Designing a minibinder against an Aminiphilus M48 metallopeptidase

The target is an M48 family metallopeptidase from Aminiphilus.

Target sequence: MKESPEFSFASATTLPFLGRHLPLTVIPPEPGTPLFRLSDERFELRRDGRDRGASLFADWCAAWLRPHIASRLPGLAEKAGVTYSGFSVRTCRSRWGSCSASGRLSFASGLAMAETDLIEYVLVHELCHRREMNHSSRFWNHVERLLPDWRSRRSRLRELSPLLRFFR

Starting binder sequence: MSEEEKEAIRRLLIRALRETMARIVALEFIHAGLAAALRAAGYTEEEVKRAVEEVSRRIDRLEQRYSRLRMLYYKLLGEDPPDDDED

The two are predicted to dock like this:
Amino acid sequence: MKESPEFSFASATTLPFLGRHLPLTVIPPEPGTPLFRLSDERFELRRDGRDRGASLFADWCAAWLRPHIASRLPGLAEKAGVTYSGFSVRTCRSRWGSCSASGRLSFASGLAMAETDLIEYVLVHELCHRREMNHSSRFWNHVERLLPDWRSRRSRLRELSPLLRFFR
Amino acid sequence: MSEEEKEAIRRLLIRALRETMARIVALEFIHAGLAAALRAAGYTEEEVKRAVEEVSRRIDRLEQRYSRLRMLYYKLLGEDPPDDDED
């Protein structure tokens, strides 16, 4: 009944990205190569960066996610009929996104692990808080108007929620 | 309201938010593994579906509570609560 209490990035042989599981390979240190990269559908982690693997993956995810969100958020906000005062991407272990009272949006870097329609769901979800701060029936009606299949997307995203604890 | 009273309210609400999120996180771990565990134990697909839906409804209720607590924090203190990862 007793089992290992520790789960670490260094034991992973694949990493999730956009709903796929891509191989992770530790490579030797080489001049001119980054510590962490995606190349030919394989993540490569330099051995001299191994102790920082989780933070390097989180940074890579954030760097990918920022332009993805920037390109999509304005059109979704227009469809939702709302404005927002900006967004950020940061590491977060408990939530995929948030909306402040002032209309600032925040997204977890781990959202890059999810399929793009799940990313879209989170964007819509946070934008709809610009109309309703609570998860009332009115809030879900706004979400449903934009994404009729939101219940399926929410359920699929919940299956991924334990992965947020992957980032420390 | 005095600064001391504000700080007492802040501490209480941050505790409530953290406790609510901890319950959500625990249920999300259960939700993610539940179907596979029940199938391995020999439960029918209908029983698996019902159990998963029950856990989902519990998560929904806690998320609503969490959202209401965040609104209360803003209403009483005039600021958004800190993110769950901030200590």
């Amino acid at each position: 009944m007793k089992e290992s209490p520790e789960f670490s990035f260094a034991s992973a042989t694949t990493l999730p990205f956009l709903g796929r599981h891509l191989p992770l390979t530790v490579i030797p240190p080489e001049p001119g190569t980054p510590l962490f990269r995606l190349s030919d559908e394989r993540f490569e982690l330099r051995r001299d960066g191994r102790d920082r693997g989780a933070s390097l993956f989180a940074d890579w995810c954030a760097a990918w996610l920022r332009p993805h969100i920037a390109s999509r958020l304005p059109g979704l906000a227009e469809k939702a009929g709302v404005t927002y005062s900006g967004f950020s991407v940061r590491t977060c272990r408990s939530r995929w996104g948030s909306c402040s009272a002032s209309g600032r949006l925040s997204f977890a870097s781990g959202l890059a692990m999810a399929e793009t329609d799940l990313i879209e769901y989170v964007l819509v979800h946070e934008l709809c808080h610009r109309r309703e701060m609570n998860h009332s029936s009115r809030f879900w009606n706004h979400v449903e108007r934009l994404l009729p299949d939101w219940r399926s997307r929410r359920s699929r995203l919940r299956e991924l929620s334990p992965l947020l604890r992957f980032f420390r | 309201m005095s600064e001391e009273e504000k700080e007492a309210i802040r501490r209480l609400l941050i505790r409530a938010l953290r406790e609510t999120m901890a319950r959500i996180v625990a249920l999300e771990f259960i939700h993610a593994g539940l179907a596979a565990a029940l199938r391995a134990a020999g439960y029918t697909e209908e029983e698996v579906k019902r159990a998963v839906e029950e856990v989902s409804r519990r998560i929904d209720r806690l998320e609503q509570r969490y959202s209401r607590l965040r609104m209360l924090y803003y209403k009483l203190l005039g600021e958004d609560p800190p993110d769950d990862d901030e200590d």

Every structure and effect described here is a computed prediction, unconfirmed by experiment.

1. What happens with Tyr74Gln, in the binder's second helix? The design ranks worse than the starting sequence, so Tyr74 stays. Both side chains rest against the target's Ala101, though a slim, polar glutamine probably covers that small nonpolar residue less well than an aromatic ring does. Farther along the binder, Asp85 also loses its contact with the target's Arg93, including a hydrogen bond to its backbone, so the cost may not be purely local.

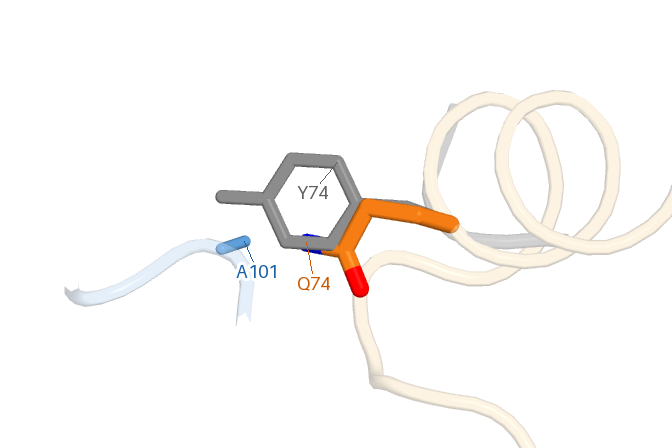
Tyr74Gln beside the target's Ala101, with the old side chain in gray, the new one in orange and the target in blue. These views use one predicted model apiece and draw its polar contacts as dashes; the text follows the consensus of the predictions, so the two can differ.

2. How does Asp80Tyr, in the loop after the second helix, affect the complex? It is predicted to destabilize it greatly, and the starting sequence remains the running best. Asp80 sits against the target's Ser100 and hydrogen bonds to the backbone of Ala101. The tyrosine design cannot be placed reliably, so its contacts are unknown, but a bulky ring seems a poor substitute for a compact carboxylate reaching toward a backbone.

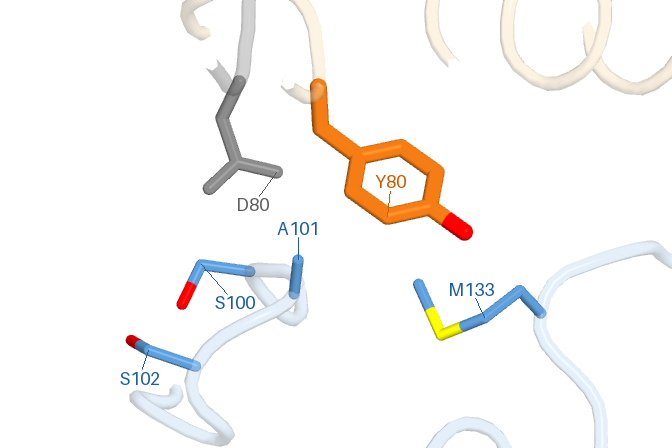
Asp80Tyr with the target's Ser100, Ala101, Ser102 and Met133.

3. What does Met71Glu do in the second helix? This replacement is predicted to stabilize the complex, and the design becomes the running best. Methionine lies against the target's Met133 and Asn134. Glutamate keeps both contacts and adds a hydrogen bond to Asn134, while the binder's nearby Ser67 gains one to the backbone of the target's His135. This target loop appears to suit a side chain that has similar reach but ends in a good hydrogen bond acceptor.

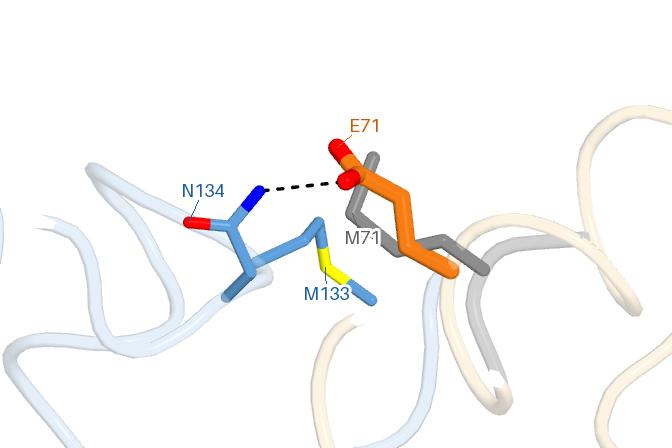
Met71Glu next to the target's Met133 and Asn134.

4. With Glu71 in place, how does His31Glu fare in the first helix? It ranks far lower than the running best and is dropped. His31 leans on the target's Arg158, whereas the glutamate design has no dependable predicted arrangement. An acid might look like a natural partner for arginine, but the next target residue is Glu159, and repulsion from it is one possible explanation.

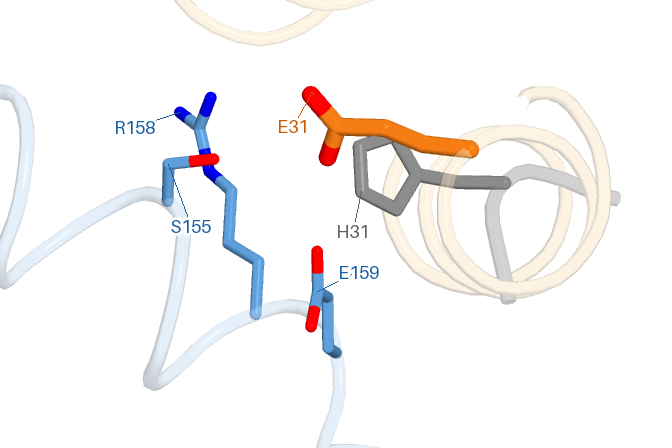
His31Glu with the target's Ser155, Arg158 and Glu159.

5. What comes of reversing a charge in the first helix with Glu28Lys? The design ranks far worse, and the running best is unchanged. Glu28 touches Ser161 on a target helix, but with lysine the prediction does not settle on a trustworthy fit. That helix also carries Arg158 and Arg165, which may make it an unfriendly neighbor for another positive charge.

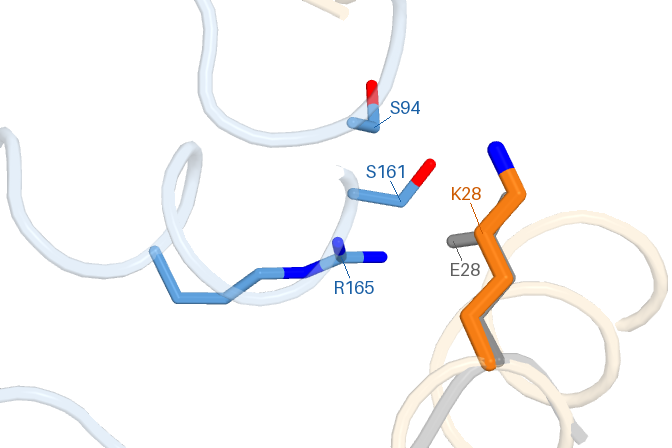
Glu28Lys laid onto the earlier design's pose, with the target's Ser94, Ser161 and Arg165.

6. Where does His31Asp, in the first helix, rank? It falls far below the running best, so histidine stays. The histidine's contact with the target's Arg158 has no counterpart to inspect, because the new design's placement is uncertain. Acids of two different lengths now give the same result here, which suggests that the trouble lies in their charge or in the loss of the ring.

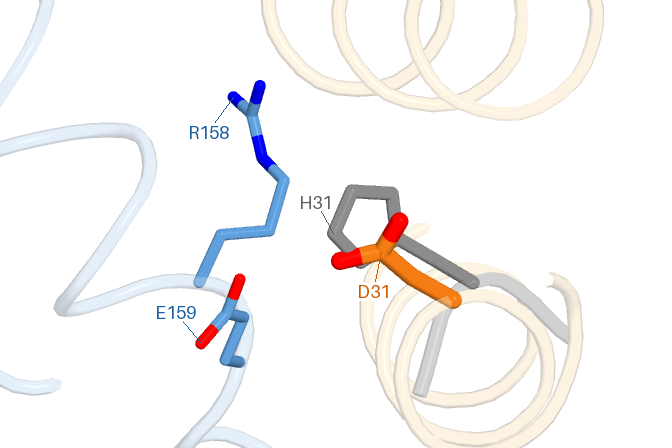
His31Asp superimposed on the earlier design's pose, beside the target's Arg158 and Glu159.

7. How does the complex respond to Asp80Val in the binder's tail loop? The prediction is a large destabilization, and the replacement is discarded. Valine is much nearer to aspartate in size than tyrosine is, but its side chain cannot hydrogen bond to the backbone of the target's Ala101. No reliable structure emerges to show whether the contact with Ser100 survives. Excess bulk alone seems unlikely to explain this position's sensitivity.

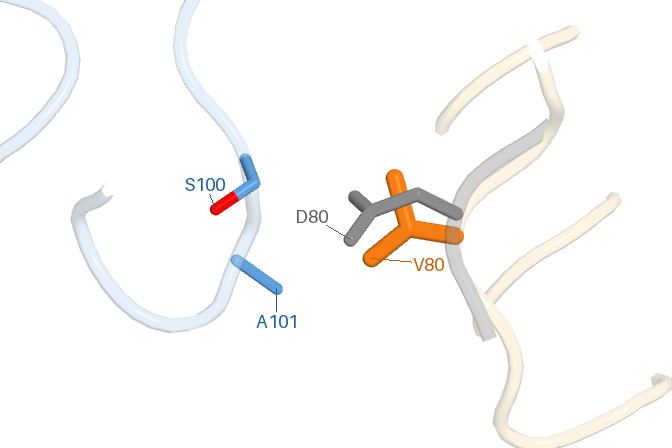
Asp80Val alongside the target's Ser100 and Ala101.

8. What is the effect of Arg70Gln in the second helix? The design ranks lower, so Arg70 is retained. The arginine sits close to the target's Arg95, a pairing of like charges, while the neutral glutamine only grazes that residue. Removing an apparent repulsion would ordinarily be expected to help, and the contacts do not explain why it hurts here.

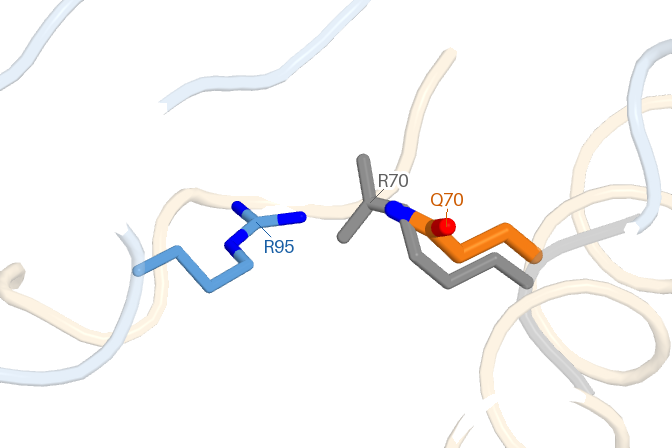
Arg70Gln near the target's Arg95.

9. What follows when Glu28Asp shortens a side chain in the first helix? The design ranks far worse and is set aside. Aspartate carries the same charge as glutamate and still touches the target's Ser161, so the contacts alone do not account for so large a drop. One possibility is that the position needs the extra nonpolar length of glutamate's stem.

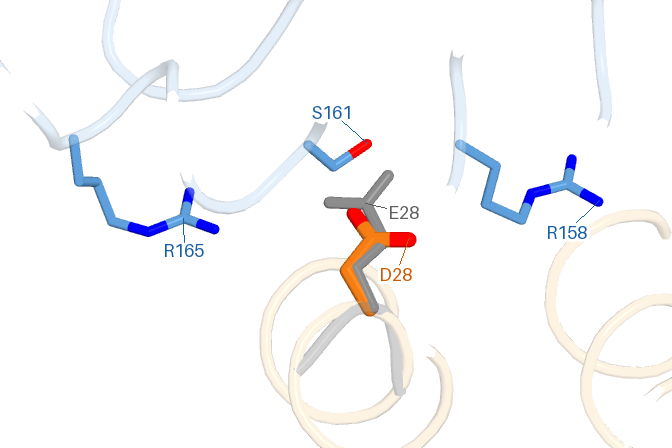
Glu28Asp with the target's Arg158, Ser161 and Arg165.

10. How does Asp80Ser, in the tail loop, compare with the running best? It ranks far lower, and Asp80 stays. Serine is small and can form hydrogen bonds, yet this design yields no credible placement to match aspartate's hold on the target's Ser100 and Ala101. With aromatic, branched and small polar replacements all faring badly, the carboxylate's particular reach and charge probably matter.

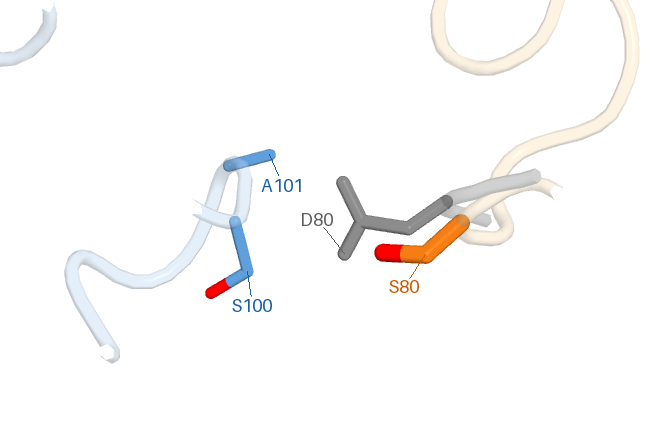
Asp80Ser overlaid on the earlier design's pose, with the target's Ser100 and Ala101.

11. What does Glu28Met bring to the first helix? The ranking is essentially unchanged, and the running best keeps Glu28. Methionine rests on the target's Ser161 just as glutamate does. Elsewhere, the binder's Val25 meets the target's Ser94, Ala32 meets Glu159, and Glu63 gains a backbone hydrogen bond with His135, all without a net benefit. The negative charge at position 28 seems dispensable when a long nonpolar side chain takes its place.

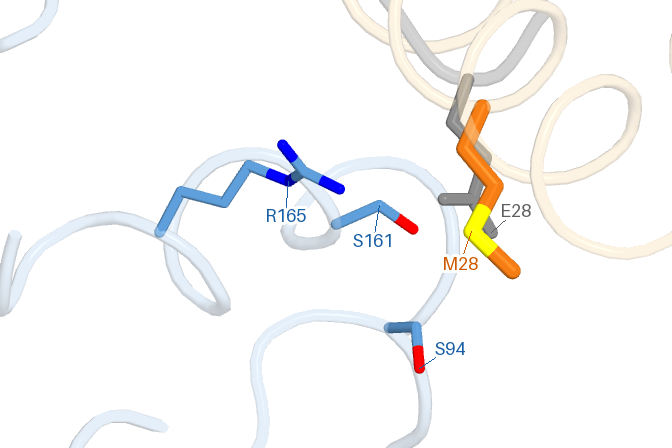
Glu28Met among the target's Ser94, Ser161 and Arg165.

12. How does Arg68Tyr play out in the second helix? It is predicted to destabilize the complex and is not carried forward. Arginine lies against the target's Asn134, which tyrosine hardly reaches, and the binder's Asp84 also loses its salt bridge to the target's Arg95. A flexible side chain may follow the loop around Asn134 more easily than a rigid ring, though either loss could contribute.

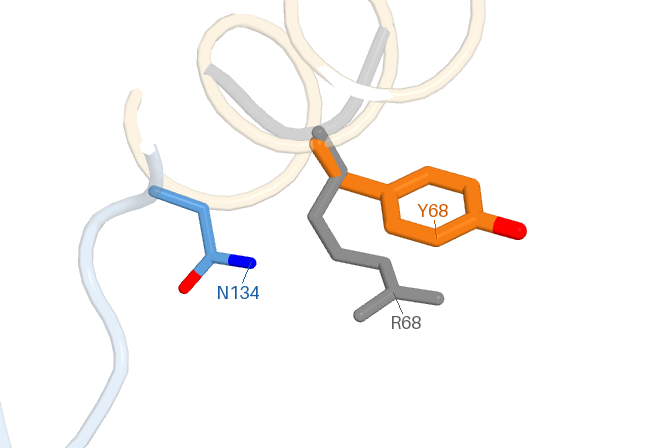
Arg68Tyr beside the target's Asn134.

13. What about Ser67Arg, one position earlier in the same helix? This design ranks far worse, leaving the running best as it is. Ser67 nestles against the target's Asn134 and His135 and hydrogen bonds to the His135 backbone. The arginine design's position on the target is too uncertain to read. Since a serine must be close to make such a bond, there may simply be no room for a much longer side chain.

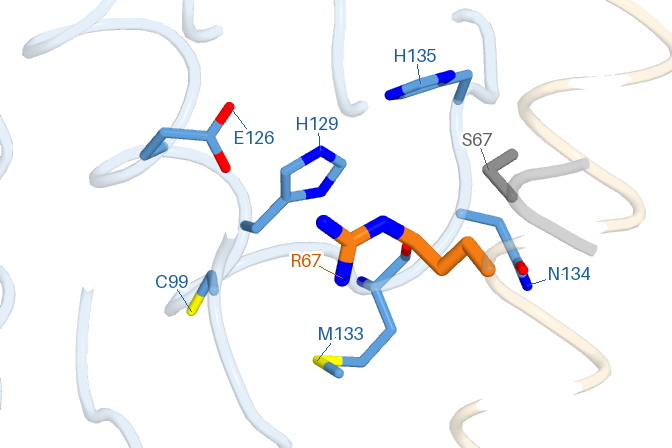
Ser67Arg with the target's Cys99, Glu126, His129, Met133, Asn134 and His135.

14. Where does Glu28Leu, in the first helix, leave the design? It ranks higher and becomes the running best, with Leu28 joining Glu71. Leucine keeps the contact with the target's Ser161 and adds one with Arg158, while the binder's His31 loses its own contact with that arginine. Leucine's branched, nonpolar shape may fit against the hydrocarbon stem of Arg158. A need for that shape would be consistent with unbranched methionine only tying glutamate, and with positively charged lysine and short, charged aspartate falling far behind.

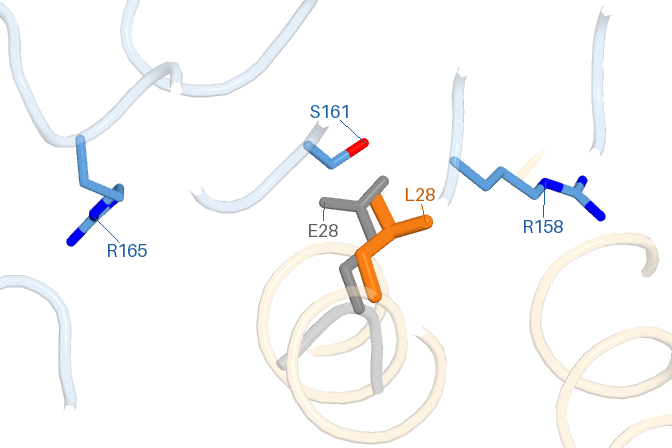
Glu28Leu next to the target's Arg158, Ser161 and Arg165.

15. With Leu28 in place, what does His31Tyr do one helical turn away? It is predicted to stabilize the complex and is carried into a new running best. By now histidine only brushes the target's Ser155, Arg158 and Glu159, whereas tyrosine lies against the latter two. More contacts appear around it: the binder's Ala35 touches Glu159, its Arg39 forms a salt bridge with the same residue, and its Ser56 hydrogen bonds to Arg158. A larger, uncharged ring plausibly helps seat both binder helices here, without the charge that the two acids bring.

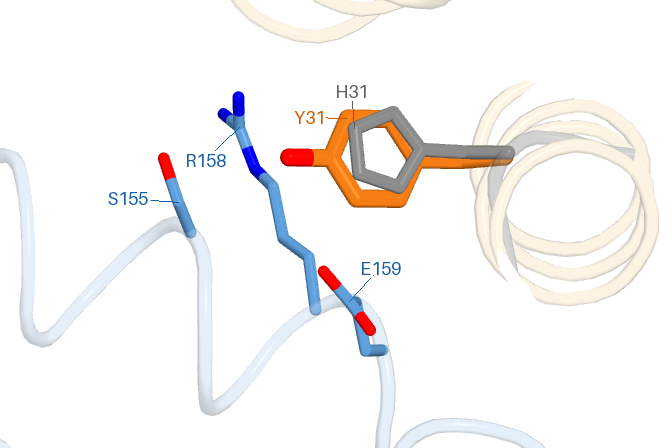
His31Tyr with the target's Ser155, Arg158 and Glu159.

16. What happens when Asp85Lys reverses a charge near the end of the tail loop? The design ranks about level with the running best, which keeps Asp85. Aspartate forms a salt bridge with the target's Arg90, touches Cys92 and hydrogen bonds to the backbone of Arg93, while lysine makes no lasting contact. The contacts do not explain why losing all this costs so little, although a mobile chain end may contribute less than a single structure suggests.

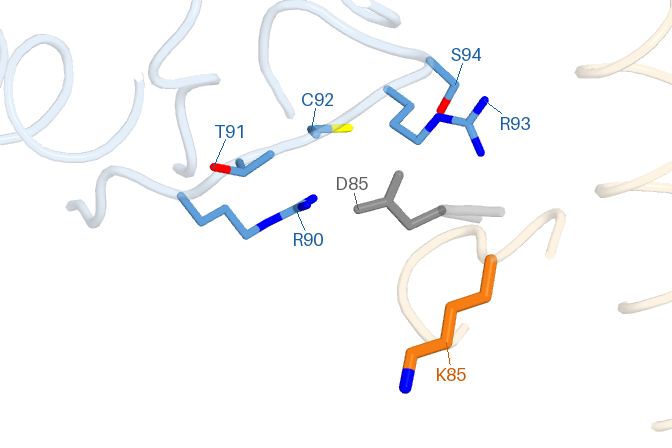
Asp85Lys with the target's stretch from Arg90 to Ser94.

17. How does Asp60Tyr fare in the second helix? It is predicted to destabilize the complex severely, so Asp60 stays. The aspartate forms salt bridges with the target's Arg154 and Arg158, and the tyrosine design has no convincing bound arrangement. A neutral ring cannot reproduce that charge pairing, which is the likely reason for the drop, though its bulk may also play a part.

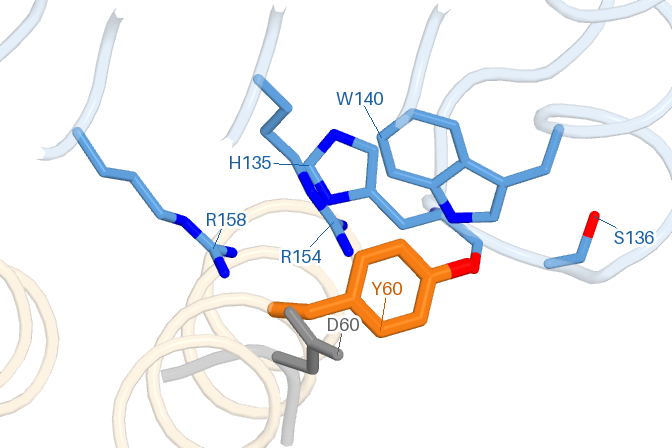
Asp60Tyr laid onto the earlier design's pose, with the target's His135, Ser136, Trp140, Arg154 and Arg158.

The best design overall is design 15, which combines Met71Glu, Glu28Leu and His31Tyr. It ranks far better than the starting sequence, and its interface is predicted with confidence.

Final binder sequence: MSEEEKEAIRRLLIRALRETMARIVALLFIYAGLAAALRAAGYTEEEVKRAVEEVSRRIDRLEQRYSRLRELYYKLLGEDPPDDDED

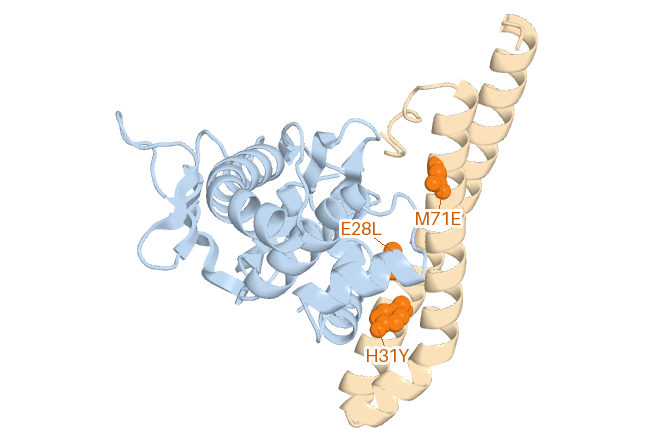
The whole final complex, with the target in pale blue, the binder in pale orange and the side chains that differ from the start as orange spheres.

Along the target helix that runs from Arg154 to Arg165, the predictions favor uncharged packing flanked by complementary charges. Binder position 28 does best with a branched, nonpolar leucine against Arg158 and Ser161, and position 31 with an aromatic tyrosine against Arg158 and Glu159. An acid at position 60 pairs with Arg154 and Arg158. The binder's Phe29, Arg39, Ile59 and Glu63 also meet this helix in the modelled complex, although no replacement tests their importance.

Against the target's loops, the predictions favor well-placed hydrogen bonding groups: a small serine at binder position 67 for the backbone of His135, a glutamate at 71 for Asn134, and an aspartate at 80 for the backbone of Ala101. The binder's Arg68, Arg70 and Tyr74 each outrank the one alternative tried. Its acidic tail pairs with the target's Arg90 and Arg95, though position 85 tolerates a charge reversal.

The choices to avoid in the binder, according to these predictions, are an acid at position 31, lysine or aspartate at 28, a bulky side chain such as tyrosine at 60 or arginine at 67, and giving up the aspartate at 80.